# A nanobody at the surface of a SnoaL-like polyketide cyclase

The target is a bacterial SnoaL-like polyketide cyclase, possibly one domain of a larger protein. The site combines a helical face, a neighbouring strand and loops, and the C-terminal tail.

Target sequence: MNPKALATRSAREVLEDHLNLAKGWDFETDLARNFDPDIVLMTTYGLFRGVEGLRQKVRLLQEQLPEGEWTYHTIMVERHLGFLEWSGVGTNGARVEDGADSYLIEDGKIRAMTIHYTVLPGSPSED

Starting nanobody: QVQLVESGGGLVQAGGSLKVSCAASGRTVDLATFAWFRQAPGKEREFVSGILGTVVTHYADSVKGRFTISRDNTKNTVSLQMDSLKPEDTAVYYCAASRPWYPFGEREDDYTYWGQGTQVTVSS

Predicted starting complex, target first:
Amino acid sequence: MNPKALATRSAREVLEDHLNLAKGWDFETDLARNFDPDIVLMTTYGLFRGVEGLRQKVRLLQEQLPEGEWTYHTIMVERHLGFLEWSGVGTNGARVEDGADSYLIEDGKIRAMTIHYTVLPGSPSED
Amino acid sequence: QVQLVESGGGLVQAGGSLKVSCAASGRTVDLATFAWFRQAPGKEREFVSGILGTVVTHYADSVKGRFTISRDNTKNTVSLQMDSLKPEDTAVYYCAASRPWYPFGEREDDYTYWGQGTQVTVSS
């Protein structure tokens, strides 16, 4: 899809594309198509800015829930705002049951996000 | 079950550099966070720097721009590179670690495991 066509997408089209790519862990495509290079992410685990901040946040999530499998429970879009409730499980058995994201989406790009989640451990490691 | 051992402390002139390291052993595979704290004579122990996973770092304001924390999971090692050292950096430096992910790991209560400390002395 060319850059002009991407910029004309509705907020819902952007959010749905992002969520589809996130399920497959296709971060580089997601980054190129869906994120503003000046993005700000305000999260439970810190504030992340720009492309490098986004890469750091994705890496953190991968460390918390390796090969995470996501389930999306609530998806809402009104005007320029998106809202997502989600859960996930990593191959290490760690889980998220309380995921909640919000999105500011303008001109075919995610400009800002808030992200909340708690990482619940898997079964206790044998001591 | 988890042991933390600091190394690399010593005496250094003001303006100099020193690297302290923390080796973790035992059941370390699921440690989520590490931090450095320090305690100067007559003062309470204070947060210096922390790392969540391997990429998200935090620093006390007094050390920002001068200290760099890093973590090498292949060697179960956390390091603190201290540059532009000042006499007020003189303290016993303690390594700490925890299993739970905490959003802000600046409190002593956020950490379960502690090393015995290594002395850093900065002379004028």
């Amino acid at each position: 899809m060319n850059p002009k066509a991407l910029a004309t997408r509705s907020a819902r089209e952007v959010l749905e594309d992002h969520l589809n790519l996130a399920k497959g862990w296709d971060f580089e495509t997601d980054l190129a198509r869906n994120f503003d290079p000046d993005i700000v992410l305000m999260t439970t685990y810190g504030l992340f800015r720009g492309v490098e901040g986004l890469r750091q946040k994705v890496r953190l999530l991968q460390e918390q829930l390796p090969e995470g499998e996501w389930t999306y429970h609530t998806i809402m879009v009104e005007r320029h705002l998106g809202f997502l409730e989600w859960s996930g499980v990593g191959t290490n058995g760690a889980r998220v049951e309380d995921g909640a994201d919000s999105y500011l989406i303008e001109d075919g790009k995610i400009r800002a996000m808030t992200i909340h989640y708690t990482v619940l451990p898997g079964s206790p490691s044998e001591d | 079950q988890v042991q933390l051992v600091e190394s690399g402390g010593g005496l250094v002139q003001a303006g100099g550099s020193l690297k302290v390291s923390c080796a973790a052993s035992g059941r370390t595979v699921d440690l989520a966070t590490f931090a450095w704290f320090r305690q100067a004579p007559g003062k309470e122990r204070e947060f210096v720097s922390g790392i969540l996973g391997t990429v998200v770092t935090h620093y006390a304001d007094s050390v920002k721009g001068r200290f760099t924390i890093s973590r090498d999971n292949t060697k179960n090692t956390v390091s603190l590179q201290m540059d532009s050292l000042k006499p007020e950096d003189t303290a016993v430096y303690y390594c700490a670690a925890s299993r739970p992910w905490y959003p802000f790991g600046e409190r002593e209560d956020d950490y379960t495991y502690w090393g015995q400390g290594t002395q850093v002395t900065v002379s004028s």

Numbering runs sequentially along each chain, with no antibody scheme. Nothing here is measured in the laboratory: structures and binding effects are both computed.

In the starting model, the binder's CDR2 places L52 against target Y45, V55 against R59, and V56 against F48 and L60, while binder T54 hydrogen-bonds to target E63. In CDR3, W101 rests on target L60, E63, Q64 and V119, and P103 meets target T44. Binder Q1 and R27 contact target D127.

## The helical face and the target's Y45 loop

What happens when the binder takes V55L in CDR2 and Y102W in CDR3?

Predicted affinity falls sharply. Binder V55 originally lies against target R59, Y102 has no stable partner, and the new design cannot be placed reliably. Both swaps add bulk, so crowding is plausible, but neither can be blamed alone.

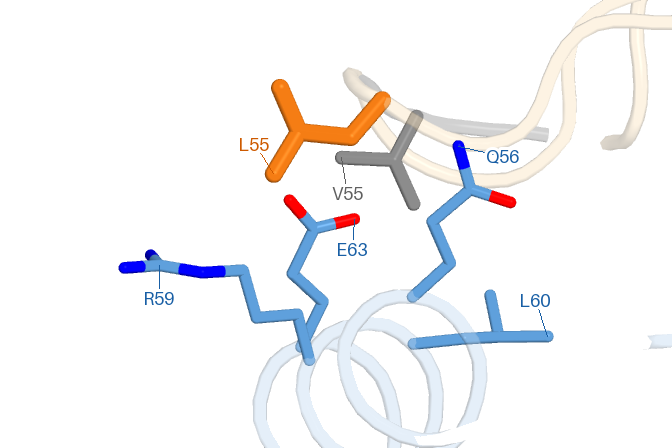
Binder swap V55L beside target Q56, R59, L60 and E63, with the old side chain gray, the new one orange and target residues blue. In every panel, a dashed line is a polar contact in that particular model; a bond that most other predictions lack is treated as absent in the text.

How does the starting design respond to V55I, W101I and Y102N?

It is predicted to bind far more weakly, with no dependable pose. Isoleucine keeps binder position 101 hydrophobic but lacks the broad ring that spans target L60, E63, Q64 and V119. That loss may matter, as may the accompanying swaps.

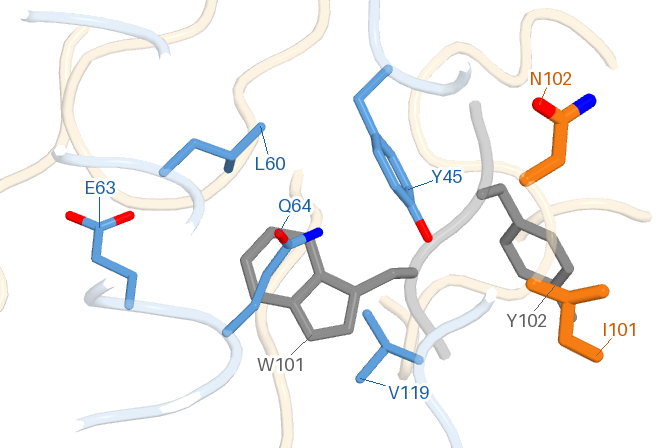
W101I and Y102N laid onto the earlier pose, near target Y45, L60, E63, Q64 and V119.

What do the CDR3 swaps W101H and D110E do?

Predicted affinity falls. The pose shifts, binder H101 touches target T118 in place of tryptophan's partners, and binder V56 leaves target L60. Position 110 makes no lasting contact either way, so reduced packing against the helix is the likelier explanation.

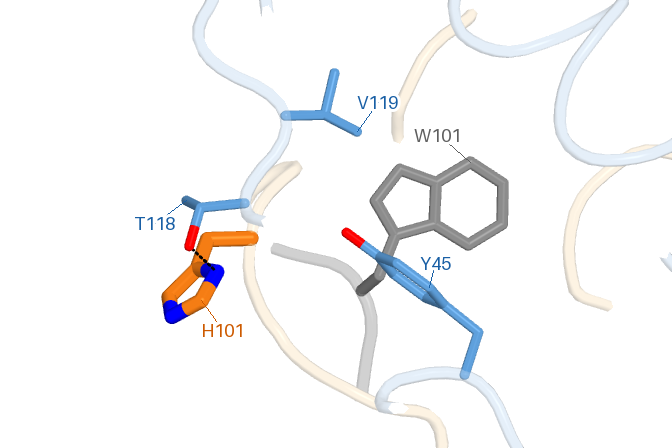
W101H near target Y45, T118 and V119, with the old binder laid onto the new pose.

What follows from D30V in CDR1 with L52W and G53L in CDR2?

Much weaker binding is predicted, and the binder's placement becomes uncertain. Beforehand, binder L52 rests on target Y45, G53 grazes target E63, and D30 has no steady partner. The larger CDR2 side chains may not fit so close to the target.

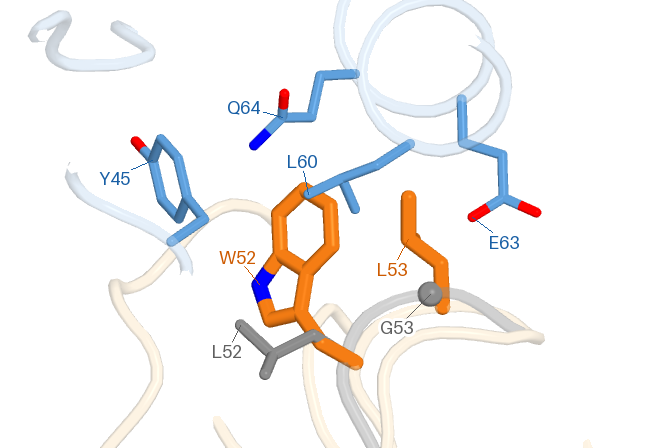
L52W and G53L laid onto the earlier pose, near target Y45, L60, E63 and Q64.

How does a design with D30Y, T54Y and W101N fare?

Predicted affinity is about unchanged, and the swaps are not kept. In a shifted pose, binder Y30 reaches target P121, while Y54 keeps the packing and backbone hydrogen bond to target E63 but loses threonine's side-chain bond. Binder N101 leaves the helix, lies against target Y45, T118 and V119, and hydrogen-bonds to Y45 and the V119 backbone.

Elsewhere, binder L31 gains target V119, P103 moves from target T44 to Y45, and V56 loses target L60. Gains and losses apparently cancel.

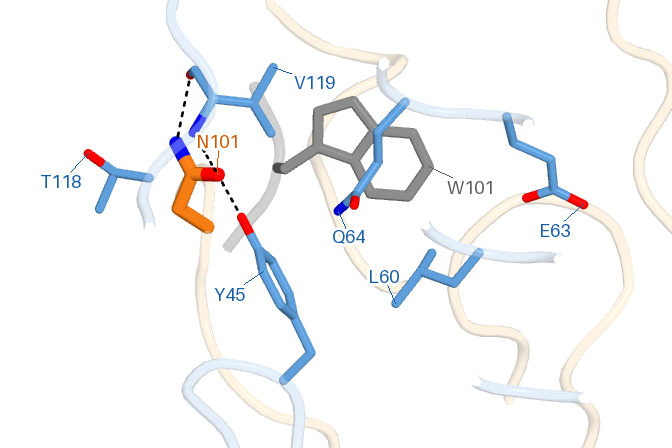
W101N among target Y45, L60, E63, Q64, T118 and V119.

What is the effect of R27Y and D30A in CDR1 with P103V in CDR3?

Predicted affinity falls steeply, and no trustworthy pose emerges. Tyrosine cannot reproduce binder R27's salt bridge to target D127. Replacing the proline beside target T44 could also loosen CDR3, since proline restrains the backbone.

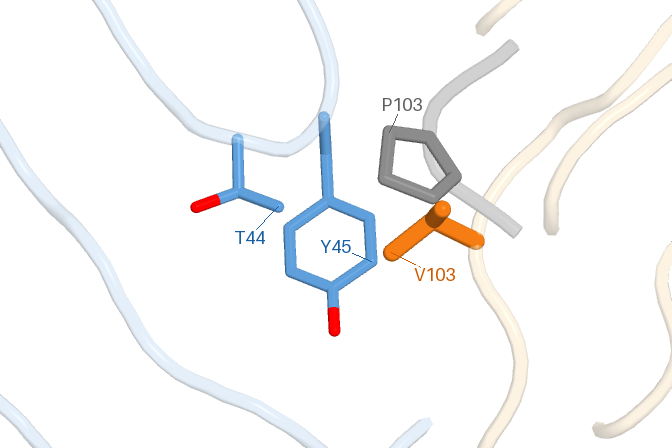
P103V beside target T44 and Y45.

Where do G53E, Y102V and P103E lead?

This design is predicted to bind much more weakly, and its pose is unresolved. Glutamate at binder position 53 would bring negative charge near target E63, suggesting repulsion. The proline touching target T44 is also lost.

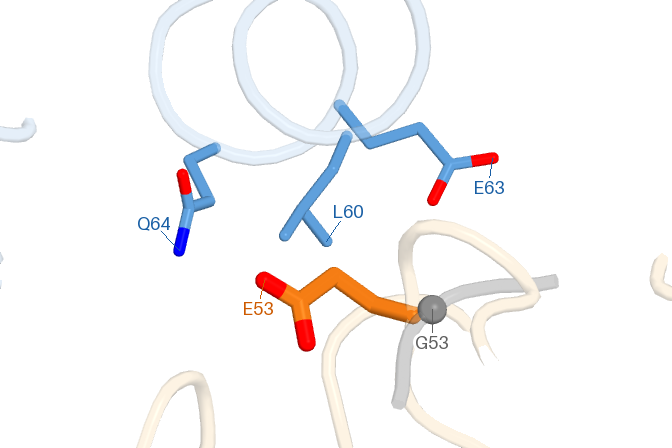
G53E laid onto the earlier pose, near target L60, E63 and Q64.

What about R27P, W101M and P103E?

Predicted affinity falls a long way. These swaps replace the binder's salt-bridge partner for target D127, its ring against the helix and its proline beside target T44. Without a reliable new pose, it is unclear which loss matters most.

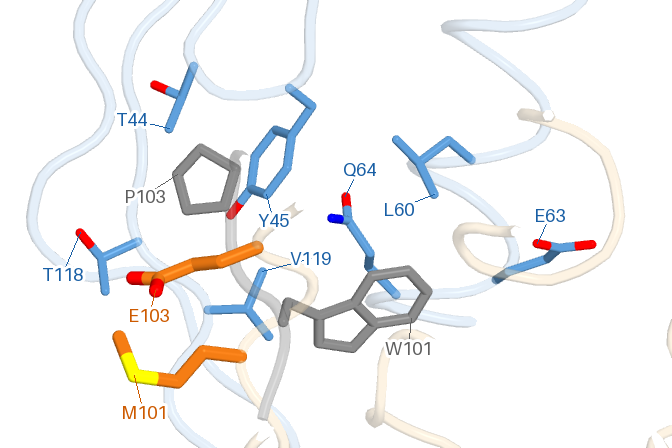
W101M and P103E near target T44, Y45, L60, E63, Q64, T118 and V119.

How do D30P, W101R and Y102L affect the binder?

Far weaker binding is predicted, with no settled placement. Of the replaced residues, only W101 has steady target contacts. A flexible, charged arginine may be a poor match for target L60 and V119, though the other swaps could disturb the loops.

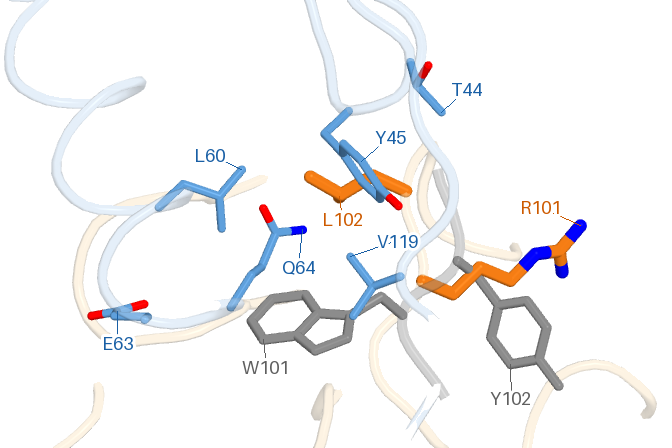
W101R and Y102L laid onto the earlier pose, near target T44, Y45, L60, E63, Q64 and V119.

What comes of pairing W101I with P103N?

Predicted affinity falls sharply, and the complex cannot be modelled with confidence. CDR3 gives up both its ring against the helix and its proline against target T44, perhaps costing packing and rigidity together.

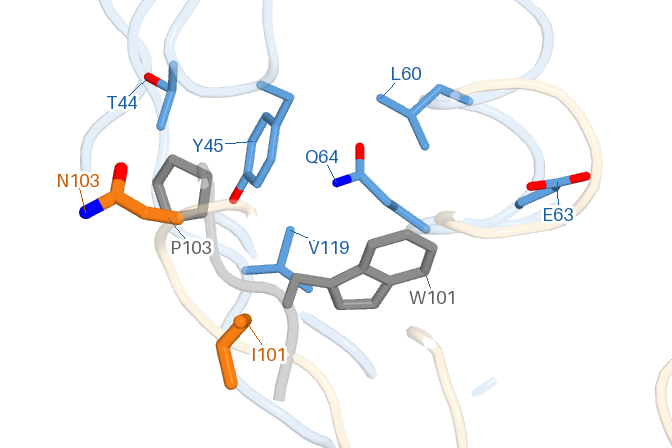
W101I and P103N laid onto the earlier pose, near target T44, Y45, L60, E63, Q64 and V119.

What happens with V29S in CDR1 and P100R and W101H in CDR3?

Predicted affinity rises, and this replaces the start as the best design so far. Binder H101 sits against target Y45, Q64 and V119 and hydrogen-bonds to Q64, a suitable role for a small polar ring. Binder R100 only brushes target P121, and S29 has no stable contact. Target L60 now meets binder V55 instead of V56, and binder P103 moves from target T44 to Y45.

W101H also appears in the design with D110E, where predicted affinity falls, so histidine's value seems to depend on its surroundings. Removing the adjacent proline may let it sit differently.

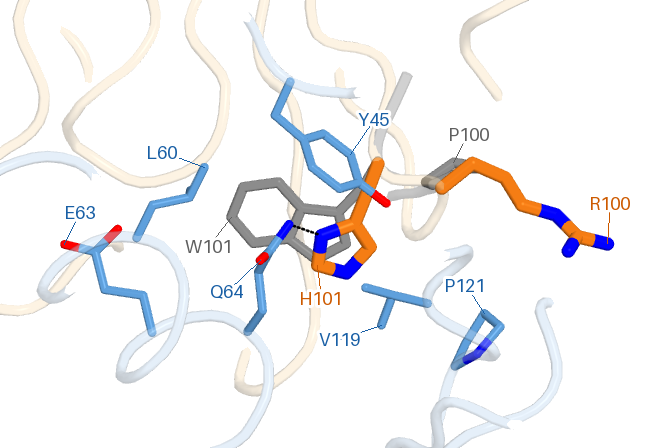
W101H and P100R near target Y45, L60, E63, Q64, V119 and P121.

Building on that design, what do R27H, T54A and V55L do?

The result is predicted to bind far more weakly and has no convincing pose. Alanine lacks the hydroxyl with which binder T54 bonds to target E63, and leucine may fit poorly where V55 nestles against target Q56, R59 and L60. Binder R27 only skims the tail beforehand, which tentatively points to CDR2 as the cause.

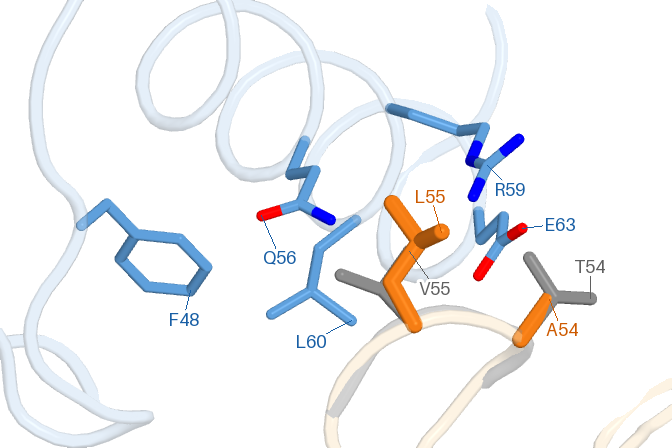
V55L and T54A laid onto the earlier pose, near target F48, Q56, R59, L60 and E63.

## The target's N92 loop and tail

How does the best design so far respond to S29A and A32G in CDR1?

It is predicted to bind more tightly, and both swaps carry forward. Binder position 29 gains a backbone hydrogen bond to target N92, while position 32 still lacks a steady contact. Binder D30 now bonds to the backbone of target G122, and R99 leans on target P121. Neither new side chain supplies these contacts, so the smaller residues may work by letting the loop settle differently.

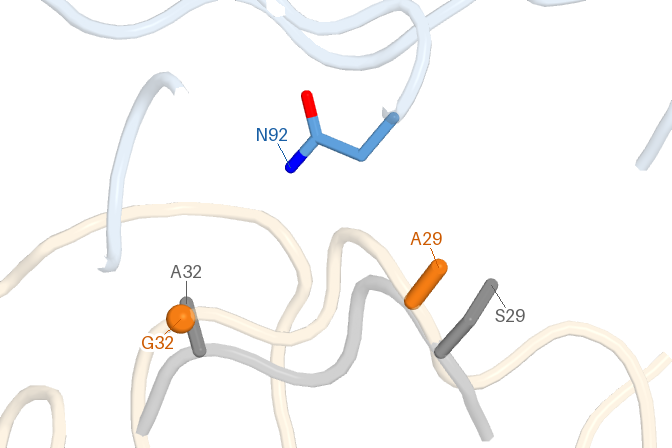
S29A and A32G with target N92.

From there, what is the effect of A29S with R100Y and F104Q in CDR3?

Predicted affinity rises, making this the best design so far. Binder Y100 lies against target P121, whereas R100 has no steady contact in the preceding design. Aromatic rings often pair well with proline, a plausible contribution, although no swap is isolated. Binder S29 keeps the backbone bond to target N92, and position 104 has no lasting contact before or after.

The gain comes despite target D127 losing its hydrogen bonds with binder Q1 and Y113 and its salt bridge with binder R99.

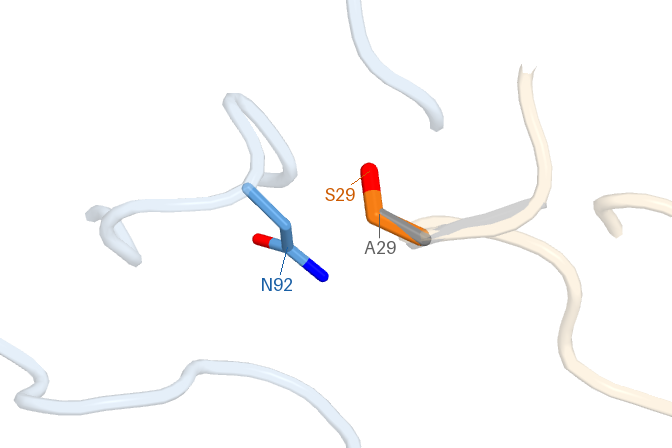
A29S beside target N92.

What do D30L and Y100L do to this design?

Predicted affinity falls steeply. Binder L100 still touches target P121, but L30 rests on target N92 and cannot make aspartate's hydrogen bond to the target G122 backbone. Binder R27 loses target S123 and P124, and S29 loses its bond to target N92. Disruption of this CDR1 network is a likely cause, and the restored salt bridge from binder R99 to target D127 does not compensate.

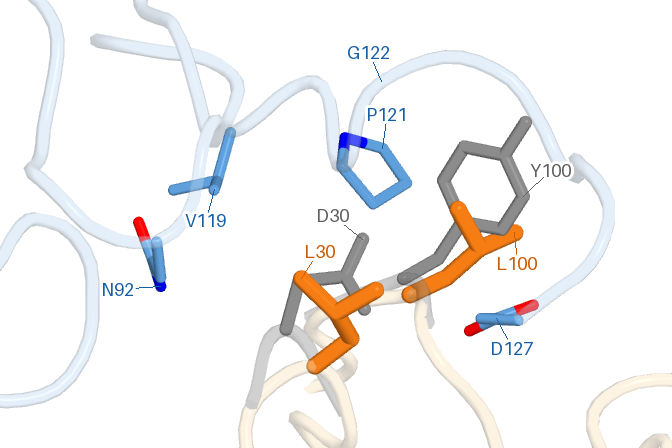
D30L and Y100L near target N92, V119, P121, G122 and D127.

How does the best design so far fare with R27N, G53Y and T54K?

Much weaker binding is predicted, with no reliable placement. Asparagine may be too short to replace binder R27, which bonds to the backbone of target S123 and lies against P124. In CDR2, tyrosine adds bulk where glycine grazes target L60 and E63, and lysine removes the hydroxyl bonded to E63. Any of these could contribute.

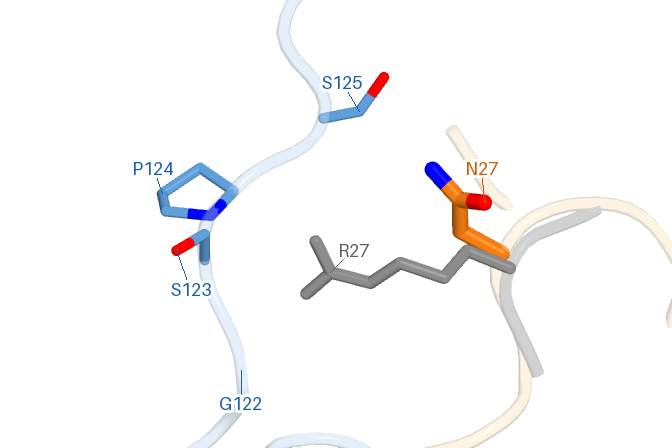
R27N laid onto the earlier pose, near target G122, S123, P124 and S125.

## The whole interface

The overall best design is the one produced by A29S, R100Y and F104Q. It differs from the start by V29S, A32G, P100Y, W101H and F104Q, and is predicted to bind far more tightly, with a confidently modelled interface.

Its sequence: QVQLVESGGGLVQAGGSLKVSCAASGRTSDLGTFAWFRQAPGKEREFVSGILGTVVTHYADSVKGRFTISRDNTKNTVSLQMDSLKPEDTAVYYCAASRYHYPQGEREDDYTYWGQGTQVTVSS

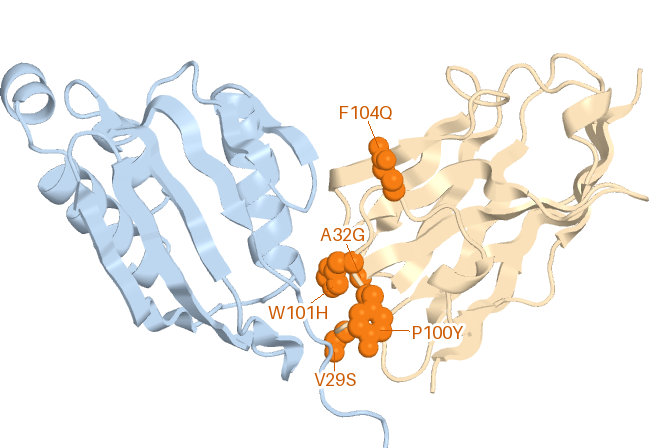
The final complex, with the target pale blue, the binder pale orange and side chains that differ from the start as orange spheres.

On the helical side, the predictions favor a compact CDR2: leucine at 52 against target Y45 and L60, glycine at 53, threonine at 54 bonding to target E63, and valine at 55 against target Q56, R59 and L60. In CDR3, they favor histidine at 101 when it can bond to target Q64, proline at 103 against target Y45, and arginine at 99 and tyrosine at 100 against target P121.

In CDR1, they favor hydrogen bonds involving backbone atoms: binder R27 to target S123, binder D30 to target G122, and a small residue at 29 to target N92. Contacts with target D127 appear dispensable.

The predictions argue against extra bulk at binder positions 52, 53 and 55, replacing Y102 or P103, and a hydrophobic residue at 30 once the CDR1 network has formed. Each caution is an inference from swaps made in combination.